Nanobody design review: a VapC family toxin

The surface covered by this nanobody lay mostly on a helix near the target's N terminus and its flanking loops, with an exposed tyrosine, a tryptophan, acidic side chains and an arginine-bearing helix at one edge. The target was a type II toxin-antitoxin system VapC family toxin from an Alphaproteobacteria bacterium. Every structure and binding outcome here came from computation rather than experiment.

Target sequence: MRLLVDTHALLWWLTDNPRLSYAAEAAIADPDNDVFVSACIGYEIAYKQRLGRLPALPESLTRRLEREGIGAMPVSLGHALAAAALPGPHRDPWDRIMMAQALAEHCHVVTVDRVFADYNVPVLW

Starting nanobody (VHH): QVQLVESGGGLVQAGGSLRLSCAASGFTVSGSNAYWYRQAPGKEREWVAAIKGEEGTIEYADSVKGRFTISRDNAKNTVYLQMNSLKPEDTAVYYCYVKKGDQYWGQGTQVTVSA

Here is the predicted structure of the unmutated complex.
Amino acid sequence: MRLLVDTHALLWWLTDNPRLSYAAEAAIADPDNDVFVSACIGYEIAYKQRLGRLPALPESLTRRLEREGIGAMPVSLGHALAAAALPGPHRDPWDRIMMAQALAEHCHVVTVDRVFADYNVPVLW
Amino acid sequence: QVQLVESGGGLVQAGGSLRLSCAASGFTVSGSNAYWYRQAPGKEREWVAAIKGEEGTIEYADSVKGRFTISRDNAKNTVYLQMNSLKPEDTAVYYCYVKKGDQYWGQGTQVTVSA
Repeated sequence: MRLLVDTHALLWWLTDNPRLSYAAEAAIADPDNDVFVSACIGYEIAYKQRLGRLPALPESLTRRLEREGIGAMPVSLGHALAAAALPGPHRDPWDRIMMAQALAEHCHVVTVDRVFADYNVPVLW
Repeated sequence: QVQLVESGGGLVQAGGSLRLSCAASGFTVSGSNAYWYRQAPGKEREWVAAIKGEEGTIEYADSVKGRFTISRDNAKNTVYLQMNSLKPEDTAVYYCYVKKGDQYWGQGTQVTVSA
């Protein structure tokens, strides 16, 4: 199964936060799954950390993802254009990019946010 | 050397009981998030029970609530799953999973419940 992990789920995974669902925990930990994060959430995390709105991690995000075997999925122009074209009113650009990437790259999104299902994106929680 | 070793699986008749053990070495289970998962043939791995954090907050899947009990013995560095009133539907490989910064899986123990 191909998984695209959203910002909150990734942060909860990295910090052992019990808010991560048991299904998400098992899926990310399963060696038979291919686990990715979008490059766009790297920007979101780093920017919020710079503003003091998210805690610093003990090691760099890049090193931690490499050690955990989590791939970084680049945002292509095709992904960005598809995100803008998604039908529906959701305004968060990071969510829209992830929706478009998940559809194009055949991923389930690991997220607590039900809005992804409203855009016919498979969700795991 | 870091590892989790499950034991206590086997064949049991419906209505019977088994106690699974998950012994940790190379790290301590105290303060960890510890889980039992199971996987039946042809199915995805599903969560069964958890005991989380220093306080030991416990949760169960609805399918096992009232029948299974998770516990953690910090002095023995071991997580347990007491399984009572077993049903054929409980037949699976049971995995111990512990997260404490890093993640650790056991190799699994087979539980088979005959009608």

Numbering runs sequentially along each chain and follows no antibody scheme. In the starting model, binder residues Y35, W47, A50, K52 and E59 surrounded target Y22, while binder Y35 and Y97 met target E25. CDR3 reached across target W13 and D16 toward target R64 and R67. Each variant was made from the best design so far, called the parent, and compared with it. All mutations were in the binder.

1. The G101H variant was predicted to bind on par with the parent. In CDR3, the glycine backbone had hydrogen-bonded to target D16 and R64, whereas histidine held no lasting contact. Elsewhere, binder K99 gained a salt bridge to target E25 and moved away from the like charge of target R64, which may have offset the loss. The parent was retained.

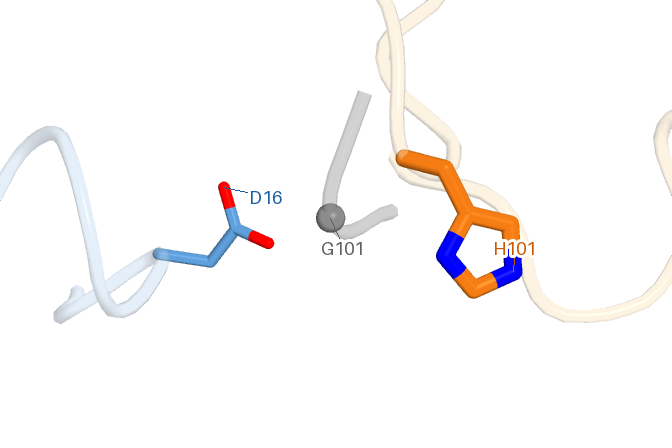
G101H beside target D16, with the old side chain in gray, the new one in orange and the target in blue. In every panel, a dashed line is a polar contact in that particular model; the text goes by what most predictions agree on, which may be fewer bonds.

2. On this prediction, K52R made binding stronger. The CDR2 lysine had rested against target P18 and Y22 and hydrogen-bonded to the P18 backbone. Arginine kept these contacts, adding a hydrogen bond to the backbone of target L20 and a salt bridge to target E25. Its broad guanidinium group probably let it engage the loop carbonyls and the acid together. This variant became the parent.

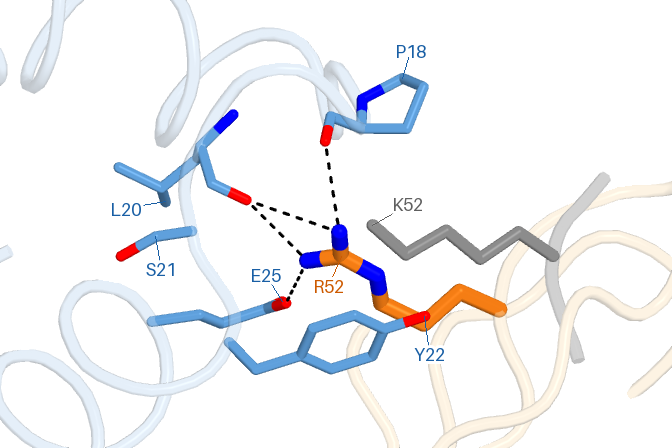
K52R with target P18, L20, Y22 and E25.

3. The R52Y+Y97W mutations sharply reduced predicted affinity, and no reliable binding pose emerged. Tyrosine at 52 could not reproduce the salt bridge to target E25, while tryptophan at 97 in CDR3 added bulk where tyrosine had lain against target A29. Either change, or both, could have been responsible.

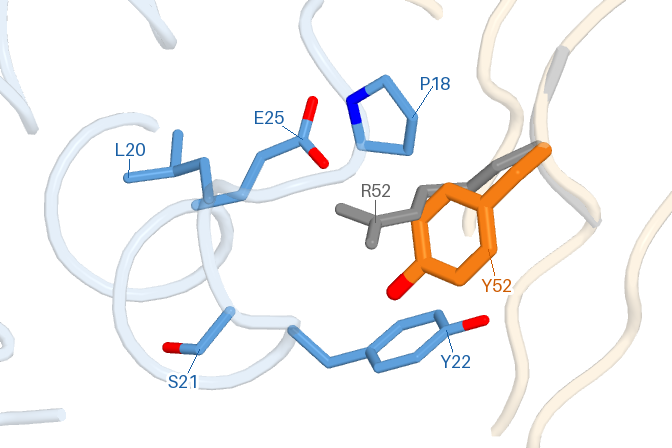
R52Y laid onto the parent's pose, with target P18, L20, Y22 and E25.

4. Owing to Y35R, the modelled complex weakened. The CDR1 tyrosine had packed against target Y22 and E25 and hydrogen-bonded to the latter. Arginine formed a salt bridge with target E25, touched target A26 and bonded to the backbone of target Y22, but no longer packed against that tyrosine. The new charge pair apparently did not repay the loss of aromatic packing.

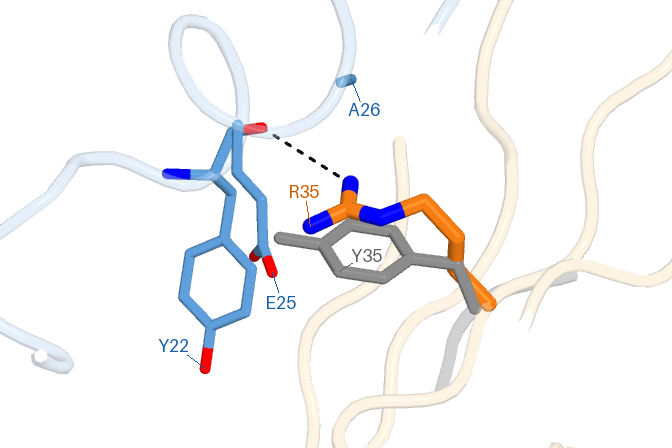
Y35R with target Y22, E25 and A26.

5. The computed affinity of K99D, set against the parent, came out far behind. This CDR3 lysine had lain along target W13, hydrogen-bonded to its backbone and paired with target D16, despite the positive charge of target R64 nearby. The variant could not be placed with confidence. Aspartate was probably too short for the tryptophan contacts and repelled by the target's acids.

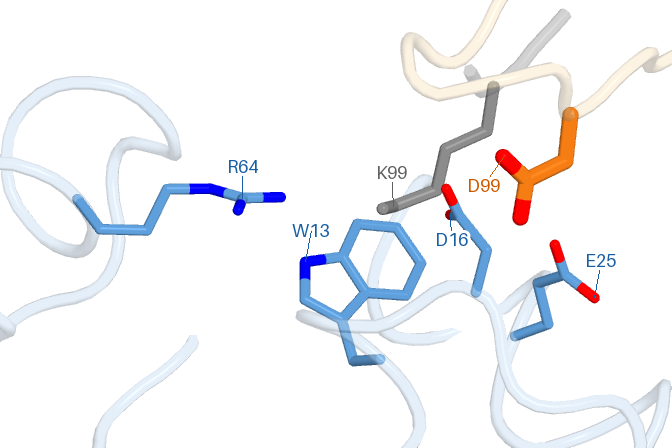
K99D with target W13, D16, E25 and R64.

6. Next came R52K+D102Q, which hurt predicted binding badly and left the pose uncertain. It undid the arginine at 52 and removed the CDR3 charge that had paired with target R67. Because the starting design had a defined interface with K52 and differed from this variant only at 102, loss of that salt bridge was a likely contributor.

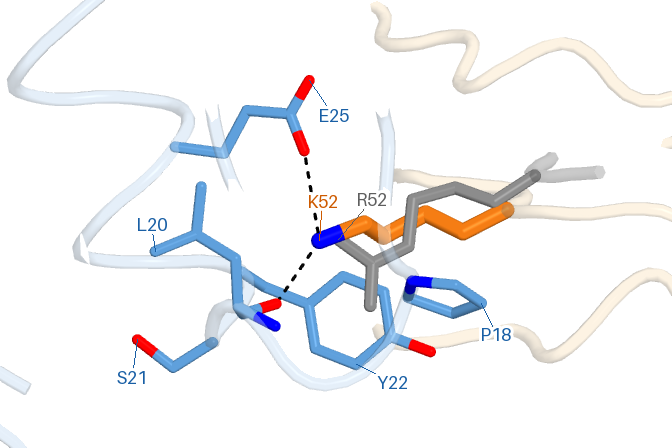
R52K with target P18, L20, Y22 and E25.

7. The N33P variant was expected to bind far more weakly than the parent, in which this CDR1 asparagine hydrogen-bonded to target E25. No dependable arrangement of the complex was found. Proline has no hydrogen-bond donor and restricts the backbone, so it may have both removed the contact and distorted the approach to binder Y35.

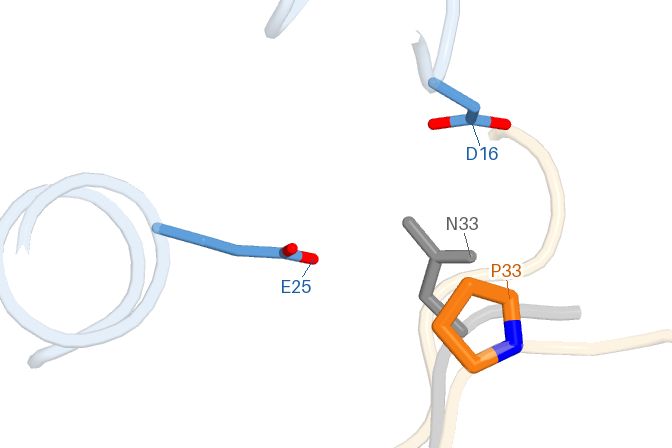
N33P with target D16 and E25.

8. As modelled, K99R made binding weaker. Arginine preserved the contacts with target W13, but its salt bridge went to target E25 instead of D16. Binder R52 meanwhile lost its own bridge to that glutamate and its hydrogen bonds to the backbone of target P18 and L20. The arginines may have competed for one acid, at a cost that a new bond from binder N33 to target D16 did not cover.

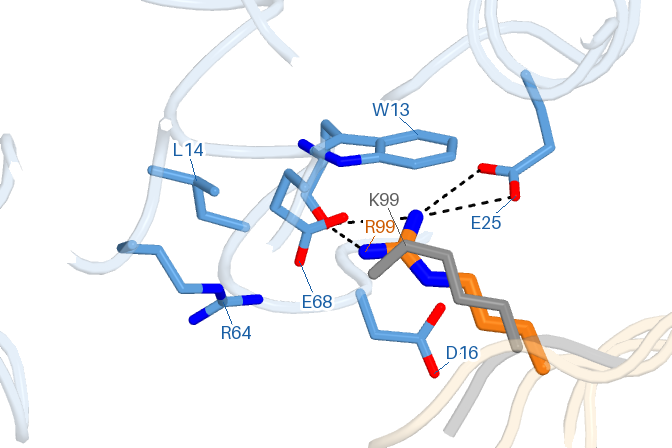
K99R with target W13, D16, E25 and R64.

9. The G101R mutation greatly reduced computed affinity. Glycine's backbone bonds to target D16 and R64 disappeared, arginine found no stable partner, and binder R52 let go of the target's loop backbone, although hydrogen bonds formed elsewhere. Histidine had lost the same local bonds without penalty in variant 1, so the likelier problem was a long, positively charged side chain near target R64.

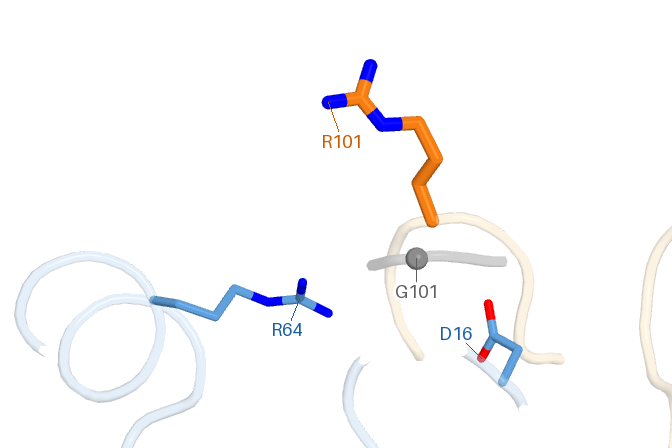
G101R with target D16 and R64.

10. With Y97E, the predicted complex weakened severely. A ring that had covered target A29 gave way to a carboxylate close to target E25. That target glutamate also lost its hydrogen bond from binder Y35 and its salt bridge with binder R52, suggesting that charge repulsion had unsettled the surrounding network.

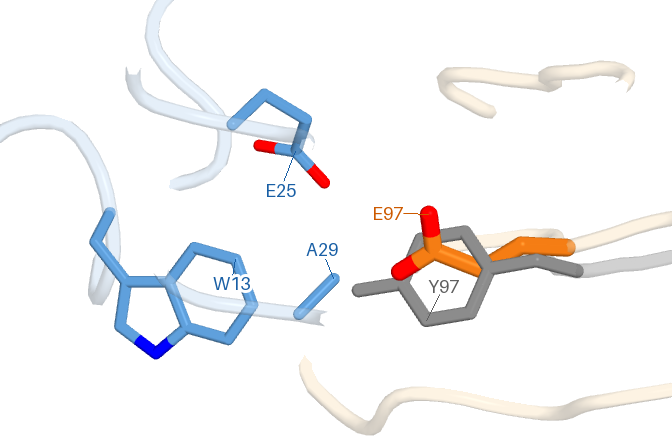
Y97E with target W13, E25 and A29.

11. The modelled affinity of Y35V came out behind the parent's. Valine made no persistent contact where tyrosine had packed against target Y22 and E25 and donated a hydrogen bond to the glutamate. Together with Y35R, this suggested that the position needed a ring with a polar tip, and that neither charge nor a small hydrophobic group could stand in for it.

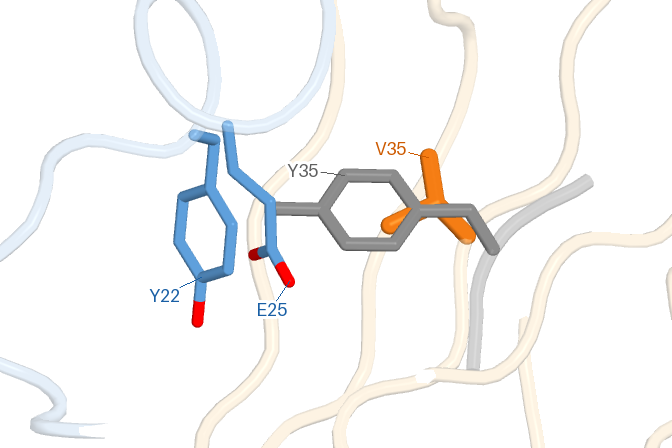
Y35V with target Y22 and E25.

12. The next pair, R52I+K99P, did great harm to predicted binding, and the model gave no trustworthy pose. The mutations removed the side chains that had formed salt bridges to target E25 and D16, respectively, and donated hydrogen bonds to the target backbone. Proline may also have reshaped CDR3. Their separate effects could not be told apart.

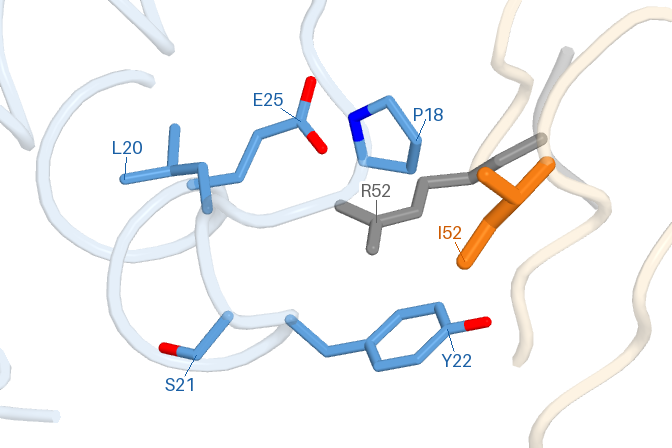
R52I laid onto the parent's pose, with target P18, L20, Y22 and E25.

13. The T57S+G101H variant was predicted to bind more strongly than the parent. In CDR2, threonine had only grazed target Y22, whereas serine hydrogen-bonded to it through its own backbone. Binder H101 kept the backbone bond to target D16 but not to R64, and framework W47 gained packing against target A23. G101H had been neutral on an earlier parent, which hinted at a role for serine, but T57S was never tested alone. Both mutations were carried forward.

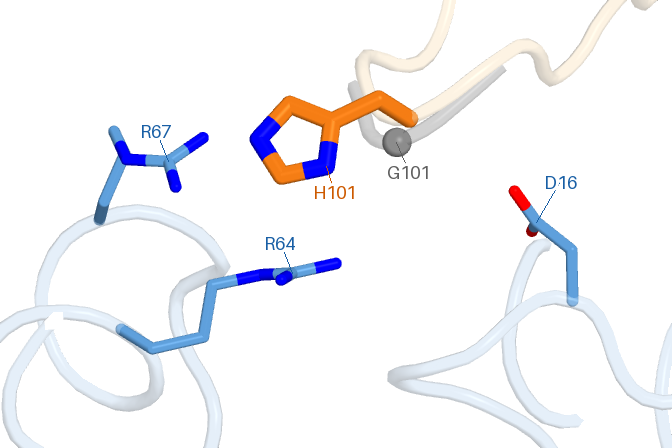
G101H with target D16, R64 and R67.

14. On this prediction, A50W made binding much weaker. The CDR2 alanine had sat directly against target Y22, among the other binder residues enclosing that ring. With tryptophan there, the complex had no well-defined pose. The indole probably took up space that the target tyrosine needed.

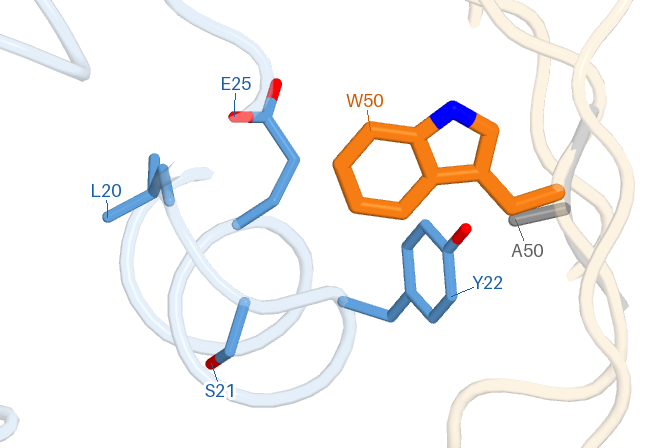
A50W with target L20, S21, Y22 and E25.

15. The A50Y mutation also cut predicted affinity steeply. Alanine's close contact with target Y22 again gave way to an unresolved pose. A second aromatic side chain with the same result supported the inference that position 50 formed the floor of a pocket and had to stay small.

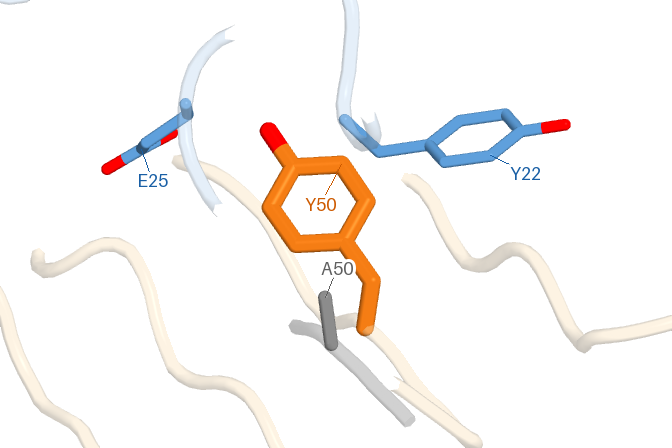
A50Y with target Y22 and E25.

16. Owing to N33H, the modelled complex strengthened. Histidine retained asparagine's hydrogen bond and packing with target E25, and also reached target D16, lying against it and bonding to its backbone. The larger polar ring seemed to span the gap between these acids, outweighing a lost contact between framework R45 and target D30. This variant became the parent.

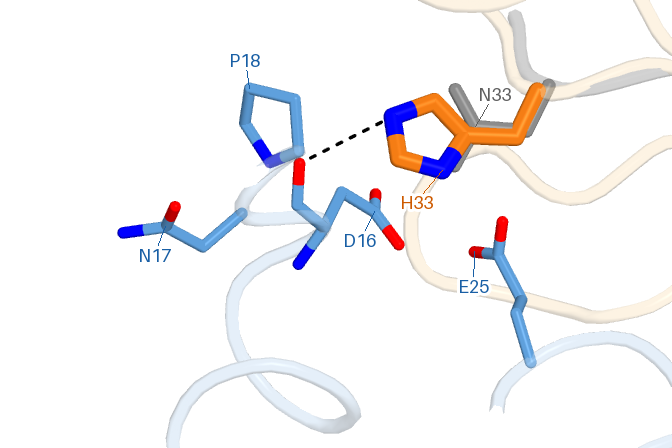
N33H with target D16, N17, P18 and E25.

17. Set against the new parent, R52K came out behind in computed affinity. Lysine still formed the salt bridge to target E25 and the hydrogen bond to the backbone of target L20. It touched target P18 but lacked arginine's bond to that backbone. In agreement with variant 2, arginine's advantage appeared to lie in its wider spread of donors, since the charge was the same.

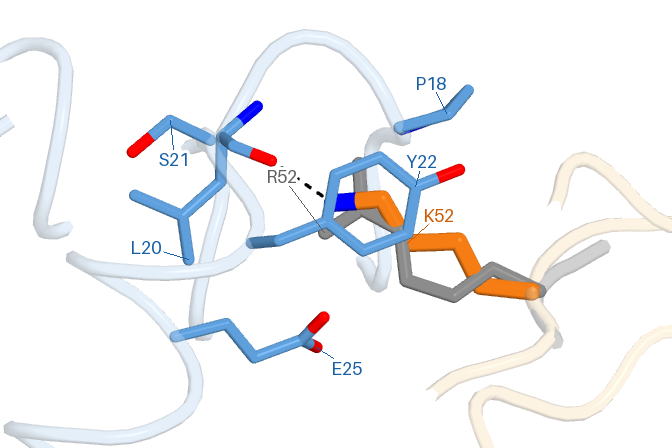
R52K with target P18, L20, Y22 and E25.

18. Then came I58T, which left predicted binding about the same. Both isoleucine and threonine at this CDR2 position made only glancing contact with target Y22, so the change in size and polarity probably had little to act on. The parent was kept.

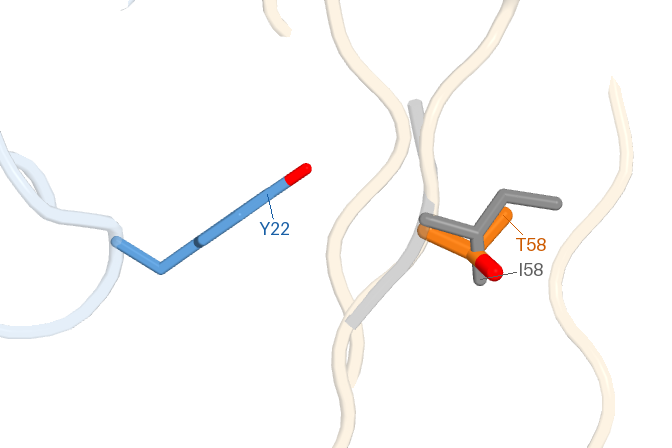
I58T with target Y22.

19. The A50T+E59D variant was expected to bind much more weakly than the parent, and its placement on the target was unreliable. Both original CDR2 residues had packed against target Y22. Branched threonine may have crowded the ring, or the shorter aspartate may have withdrawn support from it, but neither mutation was tested alone.

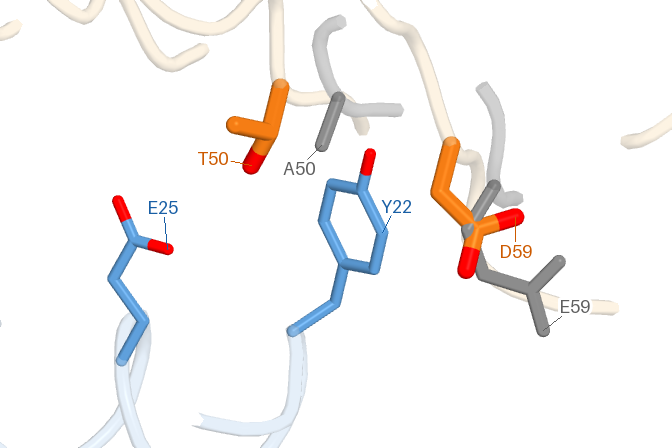
A50T+E59D with target Y22 and E25.

The best design overall was variant 16, carrying N33H+K52R+T57S+G101H. It was predicted to bind far better than the starting nanobody, and its interface was modelled with confidence.

Final sequence: QVQLVESGGGLVQAGGSLRLSCAASGFTVSGSHAYWYRQAPGKEREWVAAIRGEEGSIEYADSVKGRFTISRDNAKNTVYLQMNSLKPEDTAVYYCYVKKHDQYWGQGTQVTVSA

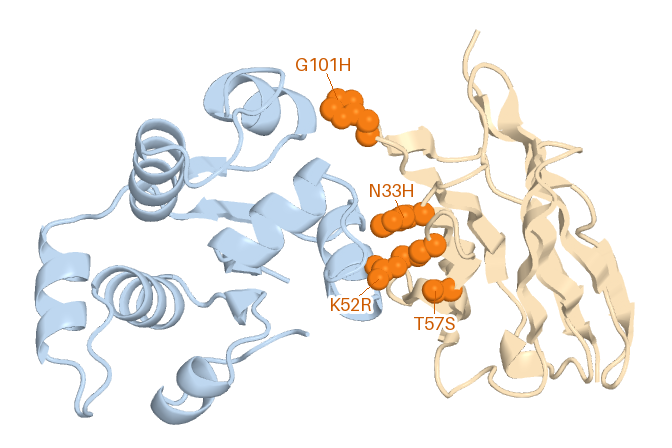
The whole final complex, with the target in pale blue, the binder in pale orange and the side chains that differ from the start as orange spheres.

The predictions favored a binder that enclosed target Y22 while leaving it room. That meant a small alanine at binder position 50, packing from binder Y35, W47 and E59, and a backbone hydrogen bond from binder S57, whose benefit was seen only alongside H101. Around target E25 and the preceding loop, they favored side chains that could make several kinds of contact at once: histidine at 33, tyrosine at 35 and arginine at 52.

In CDR3, the preferred arrangement had Y97 against target A29, lysine at 99 joining target W13 and D16, and aspartate at 102 facing target R67. Position 101 made contact through its backbone and accepted glycine or histidine.

The predictions argued against aromatic bulk at 50, acids at 97 or 99, proline at 33, arginine at 101, and trading the tyrosine at 35 for valine or arginine. Matching charge alone was not enough for this surface: modelled binding was better with arginine than lysine at 52, and better with lysine than arginine at 99.